# Side-chain swaps in a nanobody against molybdopterin-guanine dinucleotide biosynthesis protein A

Target, bacterial molybdopterin-guanine dinucleotide biosynthesis protein A: MLKDLVEAAPLDGYRVRLRFEDGIEGELDLATIIHFEGVFAPLKDLVRFRELAVHPDLGTIYWPNGADLDPVVLYTRITGAPLPKYEAKAIH

Starting nanobody, numbered sequentially along the chain: DVQLVESGGGVVQPGGSLRLSCVASGYTVSNAREGWYRQAPGKEREKVAHISREGYLAYADSAKGRFTISRDESKNTVYLQMNSLRPEDTAAYYCRAFVYARWEAYWGQGTLVTVSS

Predicted structure:
């Protein structure tokens, strides 16, 4: 299912409330999705984590430091659908 | 100075295949989120496929199992392989990229696909 996220709000801890363009809503604990490494390492600090926003052209959560999450991953976790395929980049 | 140029559209019979190309300039295709959209006459533009910067793939239900999005970094090109085409796939197809270096989305001009017997 190829749906954009339209709203995100931080809750307690690393939890967020999400709403998608098709009206699906839910709450997720992003600590279960995020490995706090690389670009995500600063987000372990809740002050930085709570700076999350939704970019309408990106259609998902991003943070000011450039981290973002794939909306398909978020959608499948809320709906219980099978995880998205992860495919090696095609050379051709 | 970001530019996306689609090609590969045409007229095919039902059951046929086409490969759309989207040649990018002004950014590197692996540093963007790219997708293919389509718009049939009188209808809203709809998402068909996307590939994230990290390589996650997603497809509209109407495209699953028939269409494949991919990149070729050596040619700075994004592709949409369309198989088992149906008359309802008739539309203008648009390449779109959200370019992280610019923090903006860009669109191509589109390429026309007609599936008719």
């Amino acid at each position: 299912m190829l749906k954009d996220l339209v709203e995100a709000a931080p809750l307690d801890g690393y939890r967020v409330r999400l709403r998608f363009e098709d009206g699906i809503e839910g709450e997720l604990d992003l600590a279960t999705i995020i490995h706090f490494e690389g670009v995500f390492a600063p987000l372990k600090d809740l002050v930085r984590f709570r700076e999350l926003a939704v970019h309408p052209d990106l259609g998902t959560i991003y943070w000011p430091n450039g981290a973002d999450l794939d909306p398909v991953v978020l959608y499948t976790r809320i709906t219980g659908a099978p995880l998205p395929k992860y495919e090696a980049k095609a050379i051709h | 100075d970001v530019q996306l140029v689609e090609s590969g559209g045409g007229v095919v019979q039902p059951g046929g295949s086409l490969r759309l190309s989207c040649v990018a300039s002004g950014y590197t295709v692996s540093n963007a989120r790219e997708g293919w959209y389509r718009q049939a006459p009188g209808k809203e533009r709809e998402k068909v496929a996307h590939i994230s910067r990290e390589g996650y793939l997603a497809y509209a239900d109407s495209a699953k199992g028939r269409f494949t999005i991919s990149r070729d970094e050596s040619k700075n090109t994004v592709y949409l392989q369309m198989n088992s085409l149906r008359p309802e796939d008739t539309a203008a197809y648009y390449c779109r990229a959200f370019v992280y270096a610019r923090w903006e989305a860009y669109w191509g001009q589109g390429t026309l696909v007609t599936v008719s017997s």

Structures and outcomes here are computed rather than measured, so every effect on binding is a prediction.

## A58→D

The A58→D swap in CDR2 ranks better than the starting design and becomes the baseline. Alanine rests against target L2 and V72. Aspartate keeps both contacts, reaches target M1 and adds a hydrogen bond to the L2 backbone, which a methyl group cannot make. Elsewhere, binder R33 gains a salt bridge to target D70 and contact with P71, while binder E54 comes near the like-charged D70. The new bonds plausibly outweigh that repulsion.

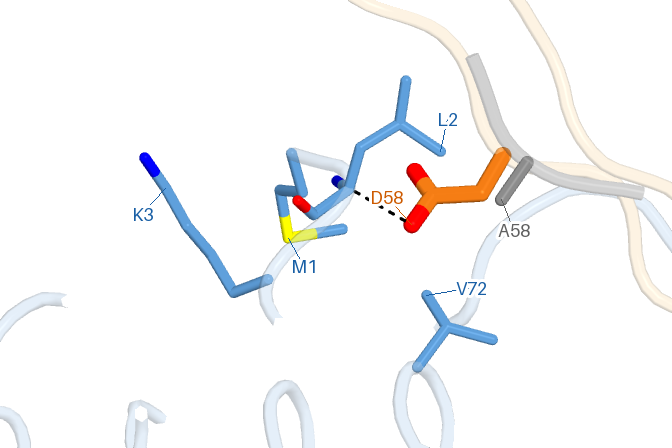
A58→D, with the old side chain in gray, the new one in orange, and target M1, L2, K3 and V72 in blue. Dashes in these pictures mark polar contacts in a single prediction; the text follows the consensus of the predictions, so the two can differ.

## Y59→N

With Y59→N in CDR2, the variant scores below the baseline. Tyrosine and asparagine make the same main-chain hydrogen bond to the backbone of target M1, so the contacts do not explain the difference. Y59 stays.

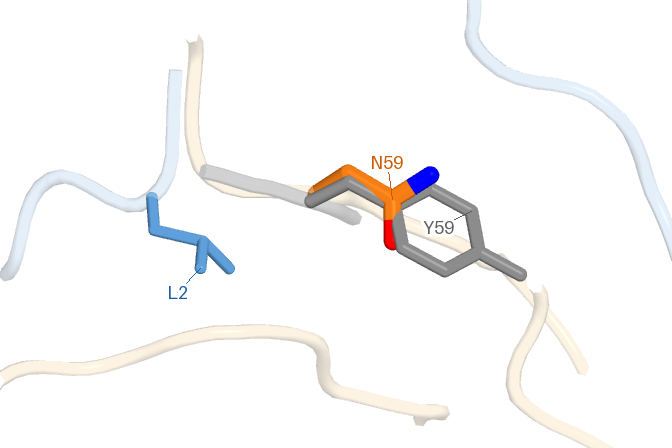
Y59→N beside target L2.

## R96→Q

R96→Q in CDR3 is a predicted loss. Arginine forms a salt bridge with target D57 and a hydrogen bond to its backbone, whereas the shorter, neutral glutamine only grazes that residue. The bridge from binder R33 to target D70 also disappears. Leaving these acidic groups without their positive partners is the likely cost.

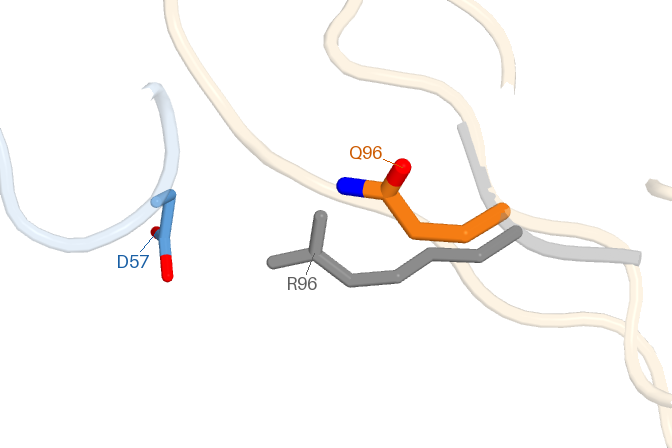
R96→Q next to target D57.

## L57→N

The CDR2 swap L57→N is expected to hurt. Binder L57 lies against target E87 and shares a backbone hydrogen bond with target K85. Asparagine makes only glancing contact with target Y86 and E87, and two neighboring backbone bonds are lost, from binder E54 to Y86 and from binder G55 to E87. Leucine may help keep this part of CDR2 aligned with the target loop.

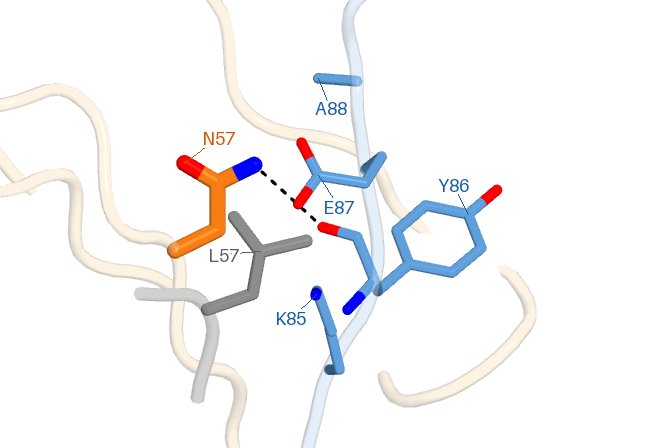
L57→N alongside target K85, Y86, E87 and A88.

## L57→I

L57→I ranks worse than the baseline, so the binder keeps its leucine. Isoleucine preserves the contact with target E87 but lacks the backbone bond to target K85. Hydrophobicity alone therefore seems insufficient, and branching next to the main chain may disturb the local geometry.

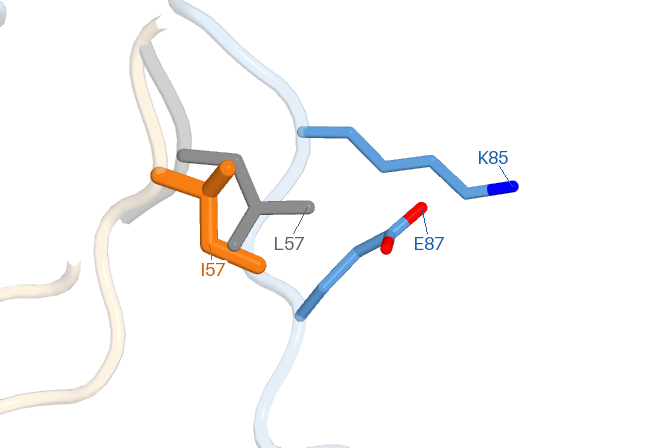
L57→I with target K85 and E87.

## D58→W

By the model, the D58→W variant is far less likely to bind. Binder D58 nestles among target M1, L2 and V72 and bonds to the L2 backbone. With tryptophan, the model finds no reliable placement for the nanobody, so the new contacts are unknown. The indole is probably too large for the site, and it cannot accept a hydrogen bond as the carboxylate does.

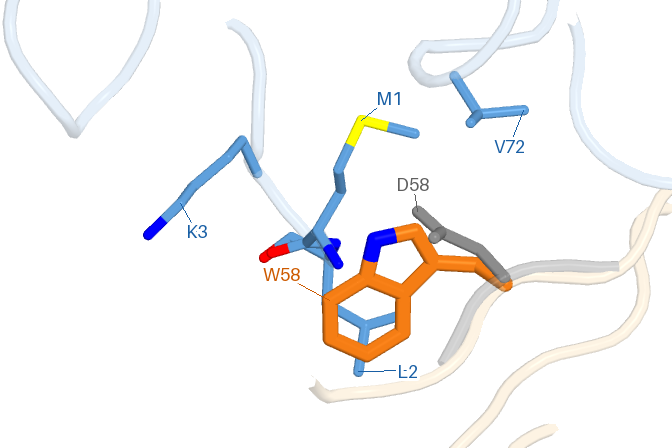
D58→W laid onto the earlier design's pose, with target M1, L2, K3 and V72.

## R96→K

R96→K scores about level with the baseline, which retains arginine. Lysine gives up the hydrogen bond to the backbone of target D57 but keeps the salt bridge. Taken with the glutamine variant, this suggests that positive charge matters more here than arginine's additional bond.

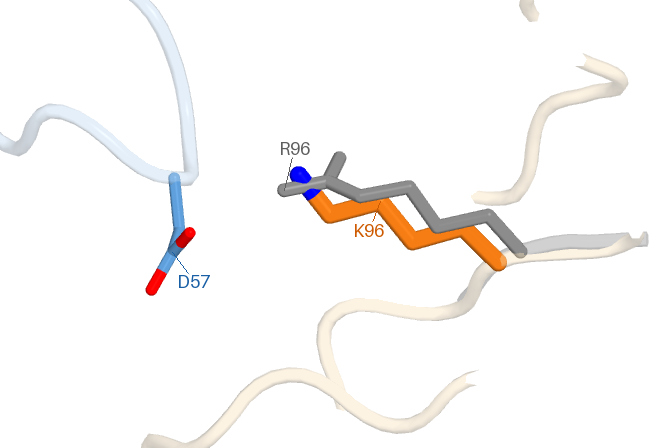
R96→K next to target D57.

## D58→Y

A large predicted loss follows D58→Y. No dependable complex emerges to show what replaces aspartate's contacts with target M1, L2 and V72. As with tryptophan, a rigid aromatic ring may crowd the target's N-terminus while removing the carboxylate that bonds to its backbone.

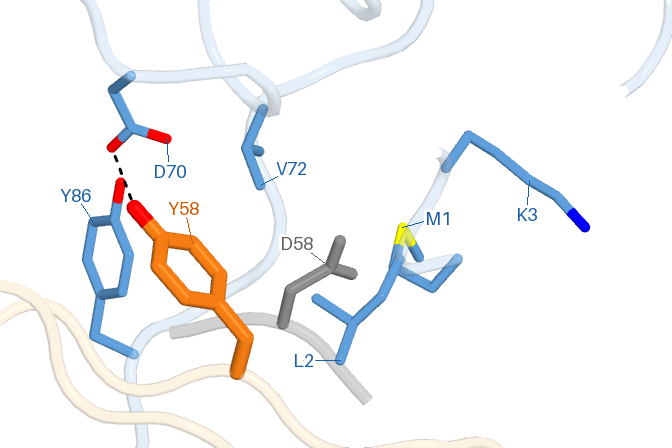
D58→Y among target M1, L2, K3, D70, V72 and Y86.

## D58→E

The D58→E variant scores far below the baseline. Glutamate still touches target L2 and V72, but the M1 contact and the hydrogen bond to L2 are gone. Because the charge is unchanged, geometry is the likelier cause: an extra methylene may push the carboxylate out of bonding position and leave it unpaired beside nonpolar residues.

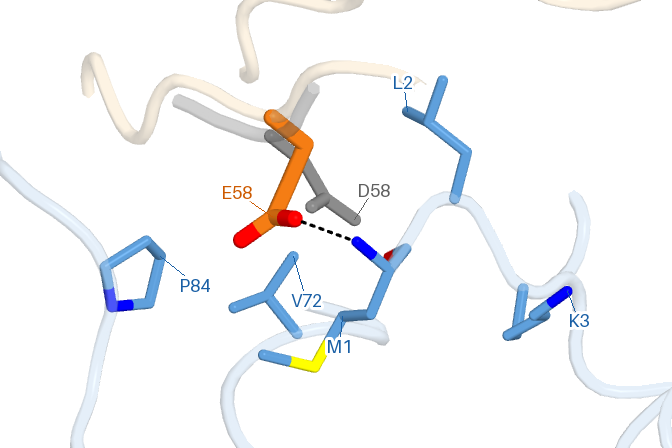
D58→E with target M1, L2, K3, V72 and P84.

## Y100→I

Y100→I in CDR3 is expected to hurt badly. Tyrosine leans on target L58 and D68 and forms a hydrogen bond with D68, suiting a spot where nonpolar and acidic groups meet. The isoleucine variant cannot be placed with confidence. It lacks both the ring and the hydroxyl, and either could account for the loss.

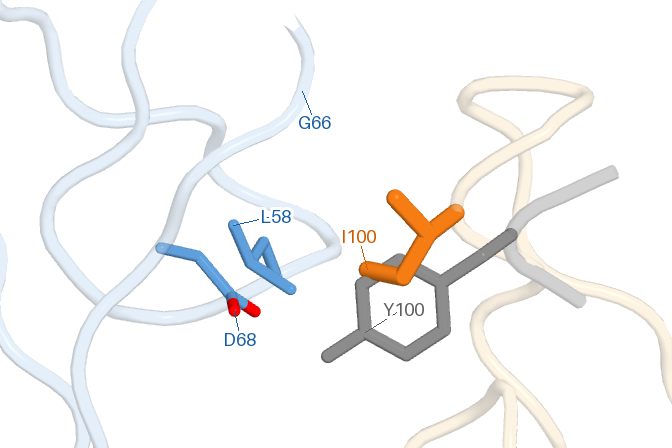
Y100→I near target L58, G66 and D68.

## F98→L

Swapping F98→L in CDR3 makes binding much less likely, by the model. Phenylalanine spans target H55, D57 and L58, while leucine leaves the arrangement of the complex uncertain. Both side chains are hydrophobic, so the broad, flat ring is probably what suits this patch.

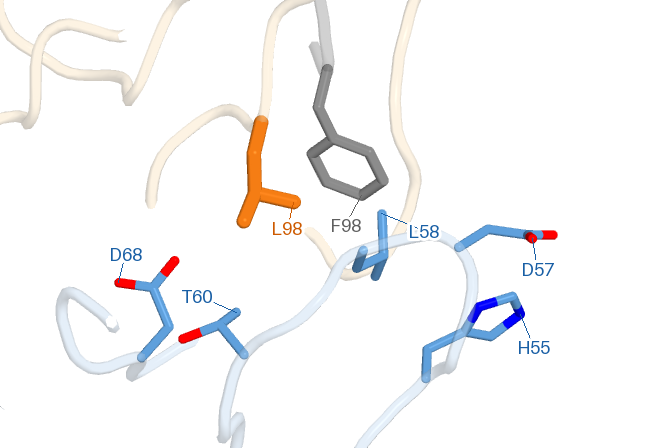
F98→L with target H55, D57, L58, T60 and D68.

## S52→G

S52→G in CDR2 is a large predicted gain, and the new baseline carries it together with A58→D. Serine forms a hydrogen bond with target D70, which glycine only brushes. However, binder Y56 gains contact with target V72, and binder E54 no longer sits close to the like charges of target D68 and D70. Glycine's small size and flexible backbone may let CDR2 settle into a closer fit with less repulsion, more than repaying the lost bond.

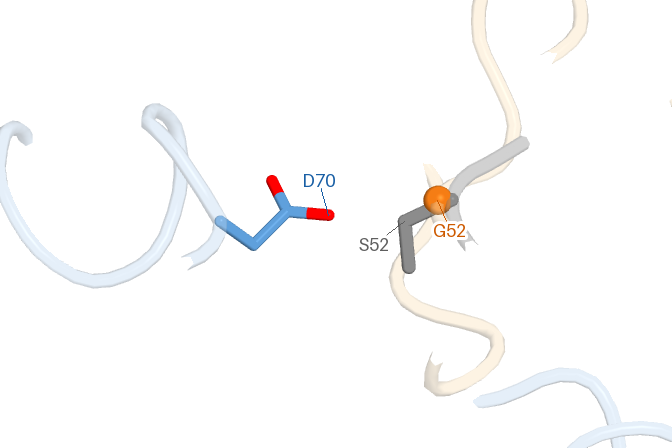
S52→G beside target D70.

## G52→R

G52→R ranks far worse than the new baseline. Glycine lies at the edge of contact with target D70, and arginine yields no trustworthy model of the complex. Although arginine could in principle pair with that aspartate, the preference for glycine over both serine and arginine suggests that there is little room here.

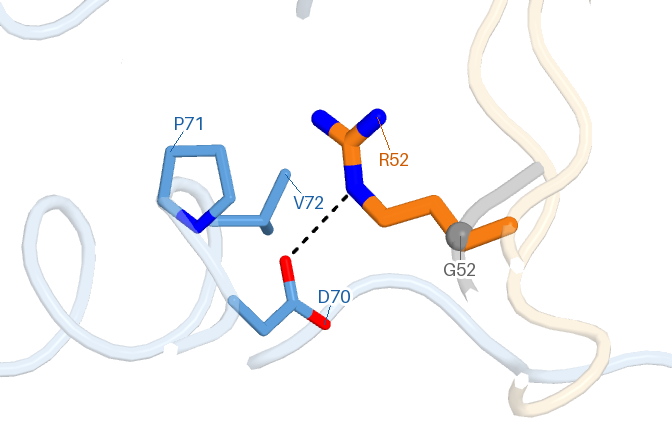
G52→R near target D70, P71 and V72.

## W103→R

The CDR3 variant W103→R scores far below the baseline. Tryptophan covers target H55, Y62 and G66, and arginine merely skims them. A flexible, charged side chain appears to be a poor substitute for a broad ring on this largely aromatic surface.

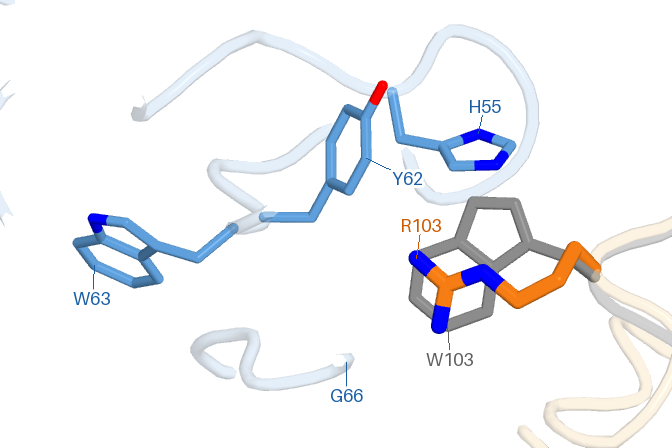
W103→R with target H55, Y62, W63 and G66.

## D58→V

D58→V brings a large predicted loss. Valine touches target M1, L2 and V72 but cannot make aspartate's hydrogen bond to the L2 backbone. Elsewhere, binder R33 trades its salt bridge with target D70 for a bond to the backbone of target L58, and binder W103 loses target G66. New contact between binder Y56 and target L83, and a salt bridge from binder R71 to target E87, do not compensate. Alanine also lacks the L2 bond at a smaller cost, though in the S52 background, so valine's branched shape may contribute.

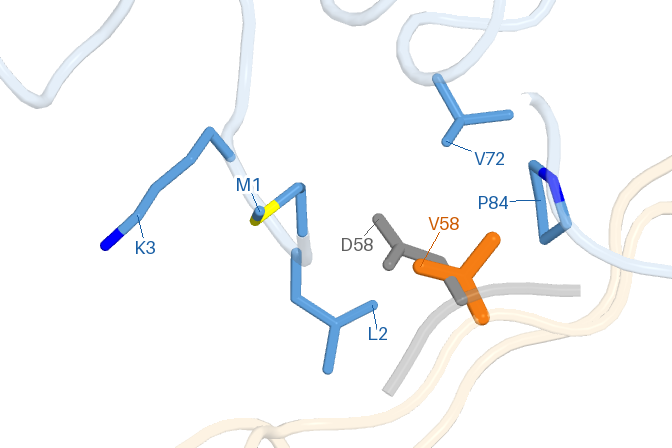
D58→V among target M1, L2, K3, V72 and P84.

## W103→F

With W103→F, the nanobody is far less likely to bind, by the model. Phenylalanine keeps contact with target H55 and Y62 but loses G66, and the nanobody moves on the target. Aromatic character alone seems inadequate, and the full extent of the indole may be needed to hold the orientation.

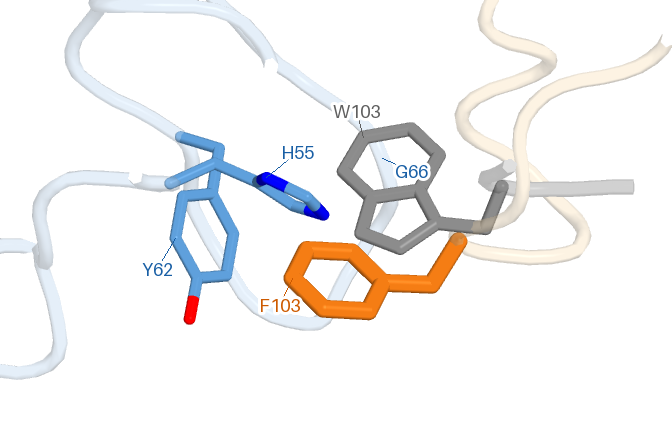
W103→F with target H55, Y62 and G66.

## A105→K

A105→K in CDR3 leaves the ranking essentially unchanged and is not carried forward. Lysine keeps alanine's contact with target D57 and adds a salt bridge to it. Binder D58 also gains a bond to the backbone of target M1, and binder W103 reaches target L58. These additions bring no clear predicted benefit, perhaps in part because binder R96 already pairs with target D57.

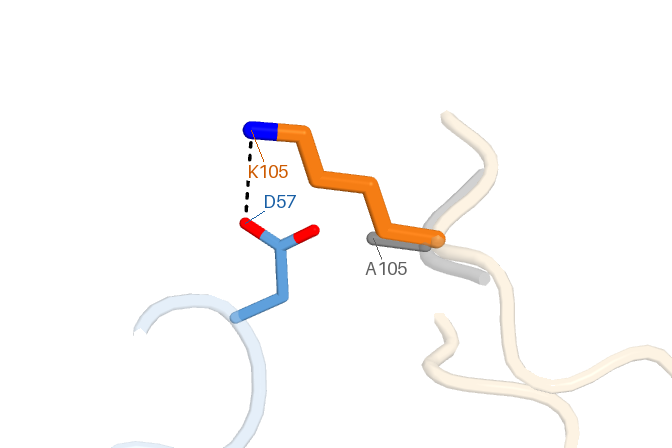
A105→K next to target D57.

## R33→W

The CDR1 swap R33→W is expected to hurt severely. Arginine lies along target L58 and P71 and forms a salt bridge with D70. The tryptophan variant has no convincing bound arrangement. Removing a positive charge from this acidic region and inserting a rigid double ring are both plausible causes.

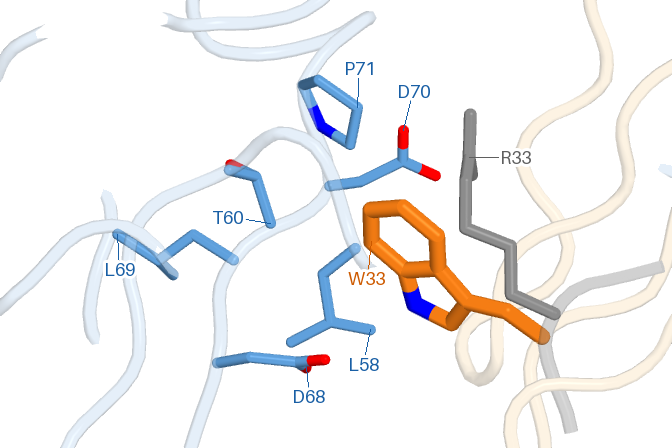
R33→W amid target L58, T60, D68, L69, D70 and P71.

## D58→M

D58→M ranks far worse, and aspartate stays. In the baseline, binder D58 contacts target L2 and V72 and bonds to the L2 backbone; with methionine, the model cannot settle on a complex. Flexibility apparently does not make up for a longer side chain that lacks the carboxylate.

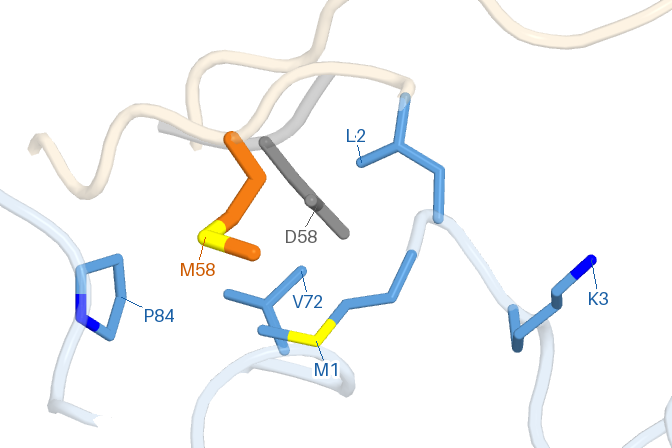
D58→M with target M1, L2, K3, V72 and P84.

## A58→D with S52→G

The best design overall combines A58→D and S52→G. It ranks far better than the start, and its interface is predicted with confidence.

Final nanobody: DVQLVESGGGVVQPGGSLRLSCVASGYTVSNAREGWYRQAPGKEREKVAHIGREGYLDYADSAKGRFTISRDESKNTVYLQMNSLRPEDTAAYYCRAFVYARWEAYWGQGTLVTVSS

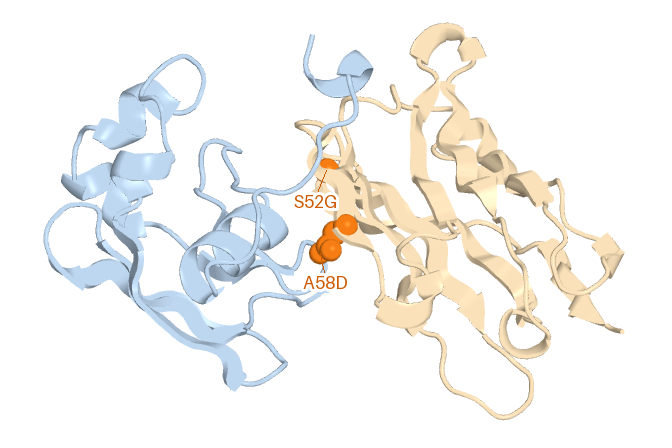
The whole final complex, with the target in pale blue, the binder in pale orange, and A58→D and S52→G as orange spheres.

The predictions favor a binder that meets this target's acidic groups with positive side chains. Binder R33 pairs with target D70, binder R53 with D68, and framework K47 with D4 and E21. At binder position 96, either arginine or lysine serves target D57, while a further lysine at 105 adds no clear benefit.

Aromatic residues supply much of the modelled packing. In CDR3, the favored F98, Y100 and W103 together cover target H55, D57, L58, Y62, G66 and D68. In CDR2, Y56 lies against target D70, V72, V73, P84 and Y86, although no swap tests it, K47 or R53.

CDR2 also appears to need a precise fit: glycine at 52, leucine at 57, tyrosine at 59, and aspartate at 58 to bond with the backbone of target L2. The main chain of binder G55, L57 and Y59 pairs with that of target E87, K85 and M1, respectively. The predictions argue against bulk at binder position 52, longer or bulky nonpolar side chains at 58, removing the charge at 33 or 96, and replacing the aromatics at 98, 100 or 103, even with chemically similar residues.